# Reshaping a minibinder's interface with a plant MATH domain

A phenylalanine on a loop lends a large aromatic ring to the site studied here, which also offers leucines, prolines and many polar groups. The target is the MATH domain of At3g58370, a MATH domain and coiled-coil domain-containing protein from Arabidopsis thaliana. The design is a 78-residue minibinder that meets it with its second and third helices.

Target sequence: DNKFTWVIKNFSTLQYDKIYSDPFVIGGCKWHLLAYPKGNKFNNSLSLYLVVDDARALPCGWRRYAQFSLTIINQLTDKLSQRGEKQNWFNQRNLGSGFTSMIPLPNLHAKNAGYLVNGEVKIVVEI

Starting binder: SVEELKRRVLELADKFDELAALMQDPRGAEYVAADRQVVRQARKVAREDPPYKEIAIVLRVLEQAYEKFKKFYKEDNQ

A model of the two together, with the target as the first chain:
Amino acid sequence: DNKFTWVIKNFSTLQYDKIYSDPFVIGGCKWHLLAYPKGNKFNNSLSLYLVVDDARALPCGWRRYAQFSLTIINQLTDKLSQRGEKQNWFNQRNLGSGFTSMIPLPNLHAKNAGYLVNGEVKIVVEI
Amino acid sequence: SVEELKRRVLELADKFDELAALMQDPRGAEYVAADRQVVRQARKVAREDPPYKEIAIVLRVLEQAYEKFKKFYKEDNQ
Repeated sequence: DNKFTWVIKNFSTLQYDKIYSDPFVIGGCKWHLLAYPKGNKFNNSLSLYLVVDDARALPCGWRRYAQFSLTIINQLTDKLSQRGEKQNWFNQRNLGSGFTSMIPLPNLHAKNAGYLVNGEVKIVVEI
Repeated sequence: SVEELKRRVLELADKFDELAALMQDPRGAEYVAADRQVVRQARKVAREDPPYKEIAIVLRVLEQAYEKFKKFYKEDNQ
């Protein structure tokens, strides 16, 4: 399976600068997702990254190539899901890759817009 | 009507692009990139044969994104 879905519950009440998904395995590699749910003061957007999990356990000189997408699901109509694609060579000096602005926070929090439903935000990574 | 909503989506998408072209604040560049995806998606839906409920959702989302973008744009005379 080449997809992992991350459901972030109680999104509007999160107080953390960053949050992590549970680890998952795709293509024989262990990963996790990292999100900045409050952005930063220069970027009022949800930031989202694919990160190699437990890199300390990997052999010296390891490298991993991945072409991946990260999607913020629109739960009312998939035609408005917000998707970014990237490719990256991951190594010990470059553990993560992603987007500083997947979706502006005002757009994510907009009522009945489909990105935040019942307090939940849904994210899909595809590798 | 579906046709009226489609026309409103396309008109609003044009207004959005015009405002985005005027963006001067470097902090807005990522907003512009993300919002352009929504605009492109909205145009695509409007040009297809959408059900009423779908085009209505698209219009609502585009209106909300446009209003947020206007607030971010330098109409406050900094």

Every structure here is computed, and every outcome reflects the assessment of a predicted interface rather than a measurement. Each trial makes its substitutions in the current lead, the best binder up to that point.

## Trial 1: Positions 38 and 60

The binder bearing V to L at position 38 and R to N at position 60 is predicted to stick to the target far better than the starting design. On helix 2, V38 only grazes the target's Q82 and Y115, whereas the longer leucine rests against target L80. On helix 3, N60 keeps the arginine's hydrogen bond to the backbone of target N112 but gives up its packing there.

Better hydrophobic contact is a plausible reason, although neither substitution is tested alone. Both are carried forward.

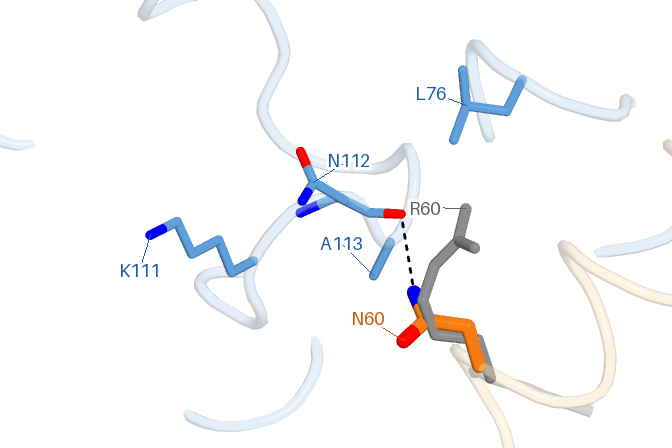
R to N at position 60, with the old side chain in gray, the new one in orange and the target's L76, K111, N112 and A113 in blue. These views use one predicted model apiece and draw its polar contacts as dashes; the text follows the consensus of the predictions, so the two can differ.

## Trial 2: Positions 41 and 57

Q to L at position 41, paired with I to H at position 57, matches the current lead in predicted binding. L41 stays against target L80 but cannot form the glutamine's hydrogen bonds to target Q82 and the S81 backbone. H57 retains contact with target L76 and adds hydrogen bonds to the target's T77 and the backbone of N112 and A113.

Meanwhile, the binder's E54 and N60 lose their bonds to target T77 and N112, respectively. Gains and losses may cancel, and the lead stays as it is.

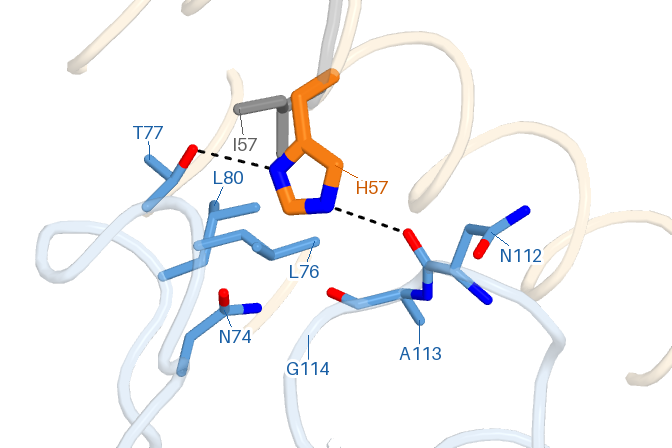
I to H at position 57, with the target's N74, L76, T77, L80, N112, A113 and G114.

## Trial 3: Position 28

In the mutant with G to A at position 28, predicted binding is enhanced. The glycine, in helix 2, has no steady contact with the target, while the alanine's methyl group meets the ring of target F42. Alanine also favors a helix more than glycine does, so the benefit may come from packing, a steadier helix or both. A28 joins the lead.

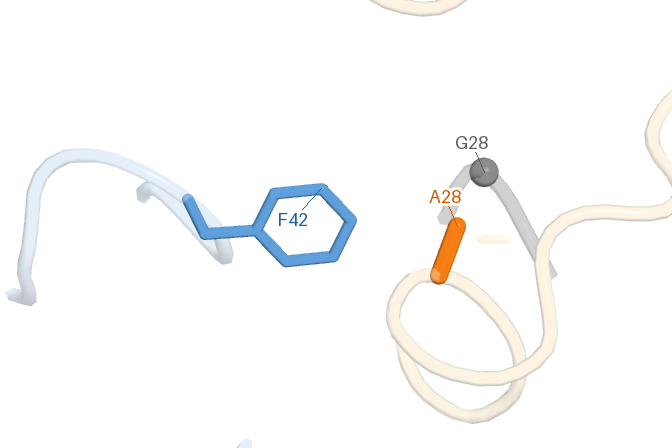
G to A at position 28, with the target's F42.

## Trial 4: Positions 25 and 27

With D to T at position 25 and R to F at position 27, the binder is expected to hold the target less well than the current lead. D25, in the loop before helix 2, brushes target F42, and threonine makes no lasting contact. Position 27 lies against that ring as either arginine or phenylalanine, so the aromatic side chain finds no new partner.

Elsewhere, binder K68 gains a hydrogen bond to the backbone of target P106, and binder E54 loses its bond to target T77. These shifts do not clearly explain the decline. Both substitutions are dropped.

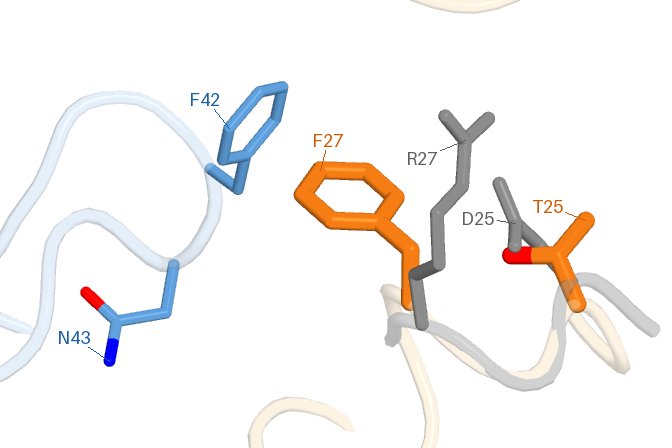
R to F at position 27 and D to T at position 25, with the target's F42 and N43.

## Trial 5: Position 68

The substitution K to N at position 68 outperforms the current lead in modelled binding. The lysine, on helix 3, simply leans on target P106. Asparagine keeps that contact and adds hydrogen bonds to the target's P106 backbone and N107, although binder A34 loses its packing against target P104. A short amide that both donates and accepts hydrogen bonds seems to suit this target helix better than a long, flexible cation. N68 is kept.

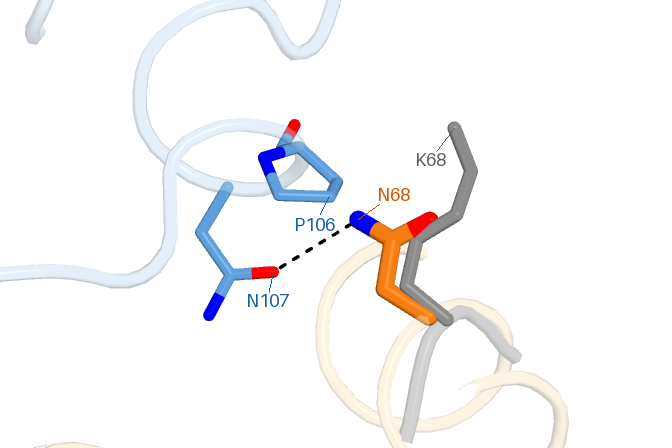
K to N at position 68, with the target's P106 and N107.

## Trial 6: Positions 31 and 34

In the mutant with Y to H at position 31 and A to S at position 34, computed binding is preserved. Either ring at position 31 sits against target P104. A34 only skims the target, while the serine's hydroxyl allows a hydrogen bond to the backbone of target M102. The binder's R27 and A28, however, lose contact with target F42. The new bond may only repay that loss or the cost of shedding water, and neither substitution is retained.

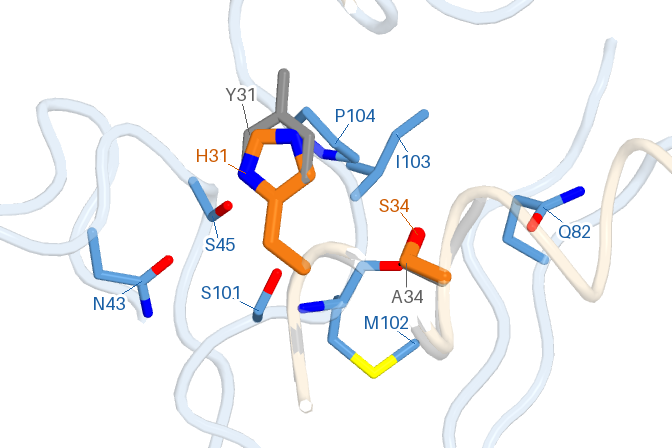
A to S at position 34 and Y to H at position 31, with the target's N43, S45, Q82, S101, M102, I103 and P104.

## Trial 7: Position 30

The binder bearing E to T at position 30 is predicted to bind more weakly than the current lead. From helix 2, the glutamate lies against the target's T100 and S101, hydrogen-bonding to their backbone and to the T100 side chain. Threonine hardly reaches either residue, and the binder's R27 and A28 also part from target F42. This target loop probably favors glutamate's reach and its carboxylate, a good acceptor. E30 stays.

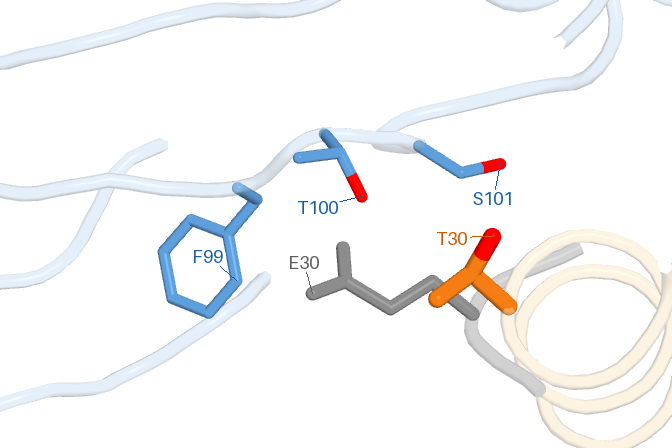
E to T at position 30, with the target's F99, T100 and S101.

## Trial 8: Positions 25 and 38

The combination of D to L at position 25 and L to Q at position 38 underperforms the current lead in predicted binding. L25 loses the aspartate's faint contact with target F42. L38 is by now only in light contact with the target's L80, Q82 and Y115, and glutamine forms a hydrogen bond to that tyrosine.

A polar amide may be costly beside target L80, or the binder's loop may miss its aspartate. The pair cannot separate these possibilities, and it is set aside.

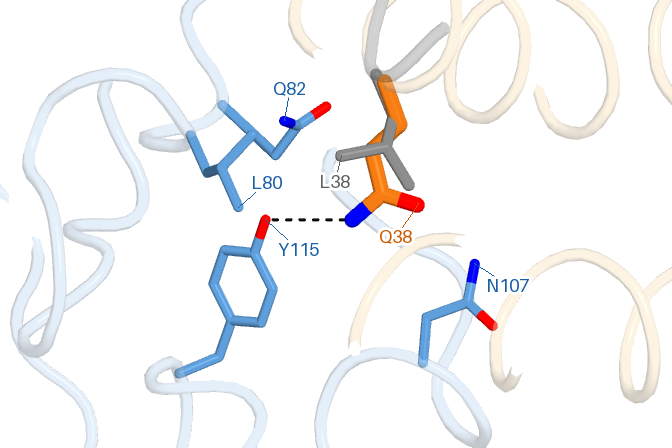
L to Q at position 38, with the target's L80, Q82, N107 and Y115.

## Trial 9: Position 64

With Q to E at position 64, modelled binding is preserved. Both side chains reach from helix 3 to target A110, but glutamate loses the hydrogen bond to the backbone of target K111, perhaps because it lacks the amide's donor group. That bond appears dispensable here, or the new charge compensates for it. The lead keeps Q64.

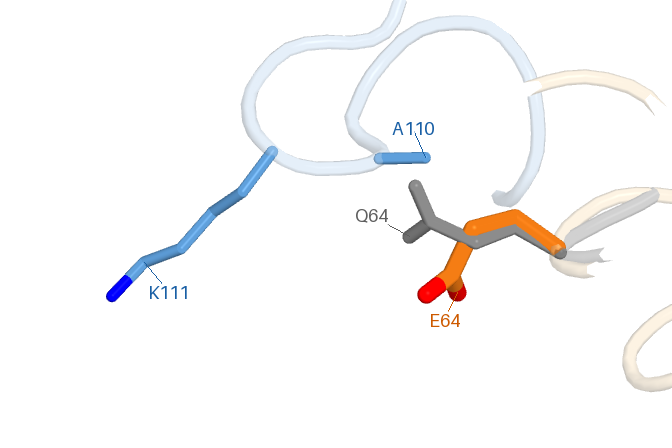
Q to E at position 64, with the target's A110 and K111.

## Trial 10: Positions 35 and 76

A binder carrying D to Y at position 35 and D to R at position 76 is expected to stick about as well as the current lead. Y35 trades a hydrogen bond to target N107 for packing against the target's P104 and N107, and the binder's Y31 and A34 gain contacts nearby. On helix 3, D76 touches target F42, whereas R76 has no stable partner. The binder's R27 and A28 leave that ring too. Contact seems to be redistributed without net benefit, so the lead is unchanged.

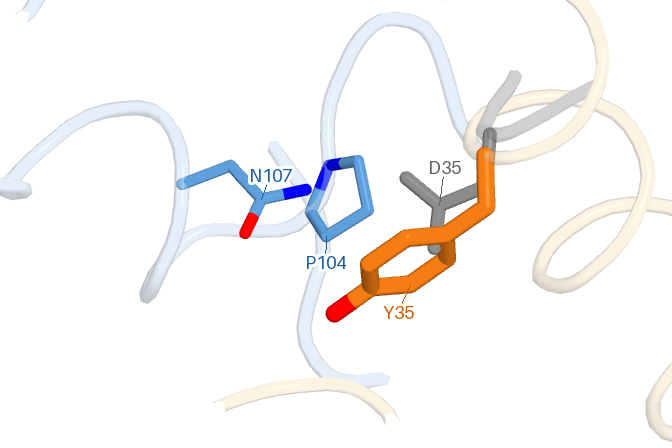
D to Y at position 35, with the target's P104 and N107.

## Trial 11: Positions 37 and 76

Together, Q to R at position 37 and D to R at position 76 match the current lead in computed binding. R37 keeps a hydrogen bond to target Q82, lies along target R83, and bonds to the target backbone at M102 instead of R83. This time R76 contacts target F42 and bonds to the target backbone at K41 and F42, while binder A28 loses the ring.

R76 thus behaves differently from one variant to another, which suggests that its contacts are loosely held. Neither substitution is adopted.

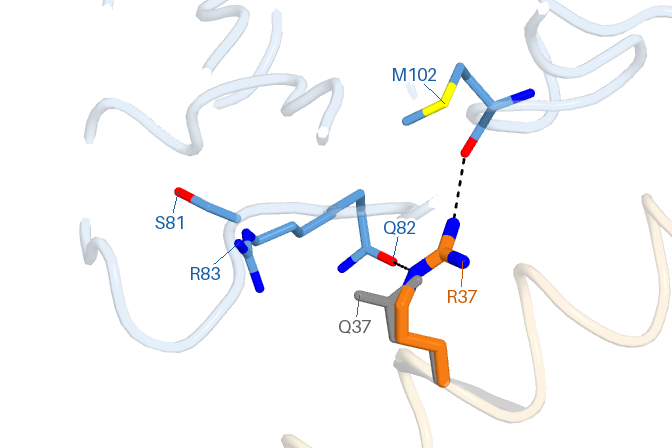
Q to R at position 37, with the target's S81, Q82, R83 and M102.

## Trial 12: Position 25

In the mutant with D to F at position 25, predicted binding is diminished. The aspartate's glancing contact with target F42 disappears, and the new ring finds no steady partner. Binder L38 settles against target L80, but the binder's R27 and A28 lose target F42, and its E30 loses the bond to the backbone of target T100.

Threonine, leucine and phenylalanine at position 25 all appear in lower-ranked variants, and this trial isolates the position. Aspartate often caps the start of a helix, so it may help to organize helix 2. D25 remains.

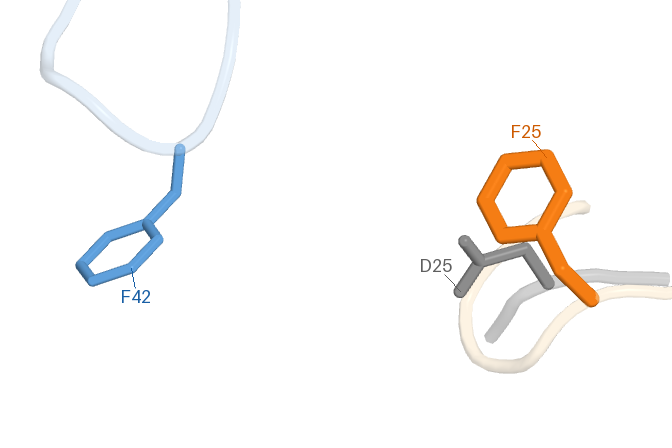
D to F at position 25, with the target's F42.

## Trial 13: Position 42

The binder bearing A to F at position 42 is predicted to grip the target less well than the current lead. The alanine, on helix 2, scarcely meets target L80, while phenylalanine presses against it. The binder's A34 and Q41 also gain contacts, but its E30 loses the bonds to the backbone of target T100 and S101, and its A28 leaves target F42. The added bulk may shift the helix at the expense of its far end. Alanine is retained.

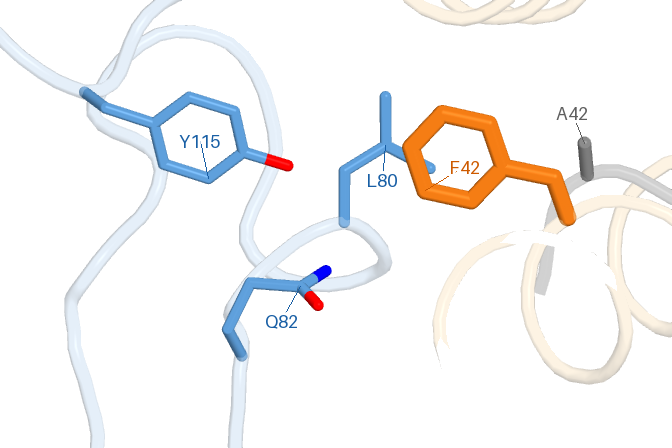
A to F at binder position 42, with the target's L80, Q82 and Y115.

## Trial 14: Positions 35 and 64

The pairing of D to L at position 35 with Q to Y at position 64 falls behind the current lead in modelled binding. L35 gives up the hydrogen bond to target N107 without gaining the packing that tyrosine offers there. Y64 stays on target A110 but loses the bond to the target's K111 backbone, and binder N68 loses its bond to the target's P106 backbone. Weaker contact around that target helix may be responsible, though either substitution could cause it. Both are discarded.

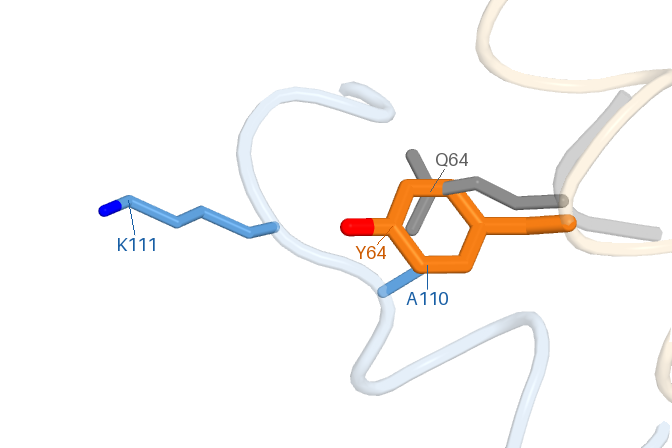
Q to Y at position 64, with the target's A110 and K111.

## Trial 15: Positions 34 and 54

With A to N at position 34 and E to H at position 54, computed binding is diminished. Unlike the lightly engaged alanine, N34 rests on target P104 and hydrogen-bonds to the target's Q82 and M102 backbone. On helix 3, E54 bonds to target T77 and lies against target K79 in a salt bridge, whereas H54 merely grazes the lysine. The binder's R27 and A28 also lose target F42.

The missing charge pair is a likely cause, but the asparagine could contribute. The lead is unchanged.

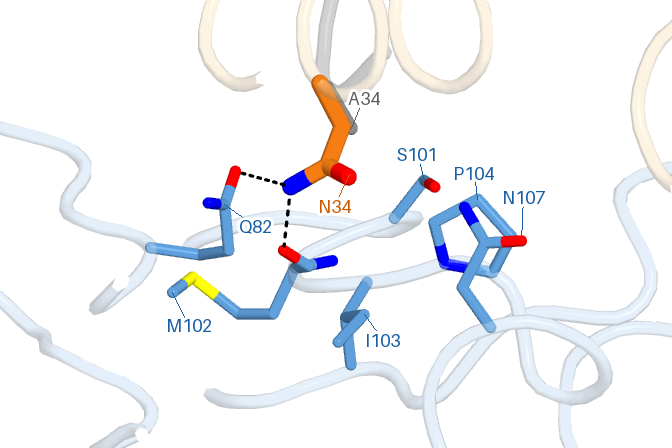
A to N at position 34, with the target's Q82, S101, M102, I103, P104 and N107.

## The final design

The best design overall comes from trial 5. It carries G to A at position 28, V to L at position 38, R to N at position 60 and K to N at position 68. Its interface is modelled with confidence, and its predicted binding is far better than that of the start.

Final binder: SVEELKRRVLELADKFDELAALMQDPRAAEYVAADRQLVRQARKVAREDPPYKEIAIVLNVLEQAYENFKKFYKEDNQ

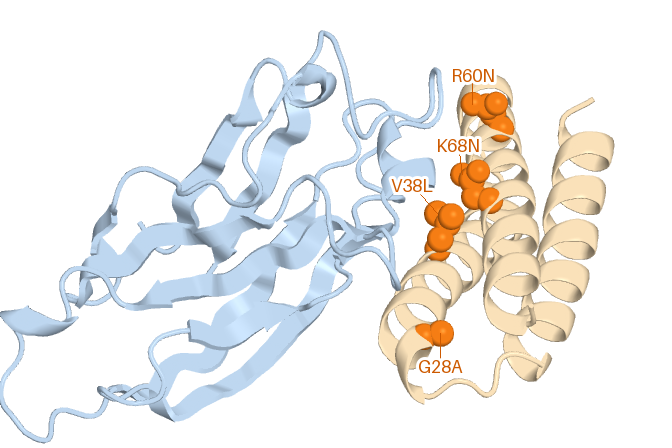
The final complex, with the target in pale blue, the binder in pale orange and the side chains that differ from the start as orange spheres.

## What this target wants from a binder

The predictions favor moderately sized hydrophobic side chains around the target's L76 and L80, supplied by the binder's L38, V58, V61 and I57, and alanine over glycine at position 28, beside target F42. They also favor polar groups that reach the target's backbone: glutamate at position 30 for target T100 and S101, and asparagine at position 68 for target P106. The binder's Q37 and Q41 bond around target Q82, and an acid at position 54 appears to suit target K79.

Binder positions 31, 34, 35, 37, 41, 57, 64 and 76 each tolerate an alternative, mostly tested in pairs, without predicted gain. The predictions argue against replacing D25, shortening E30 to threonine or placing a bulky ring at binder position 42. Less certainly, they disfavor a polar residue at position 38 and loss of the charge at position 54. Across this site, they tend to favor new contacts that leave the existing hydrogen bonds in place.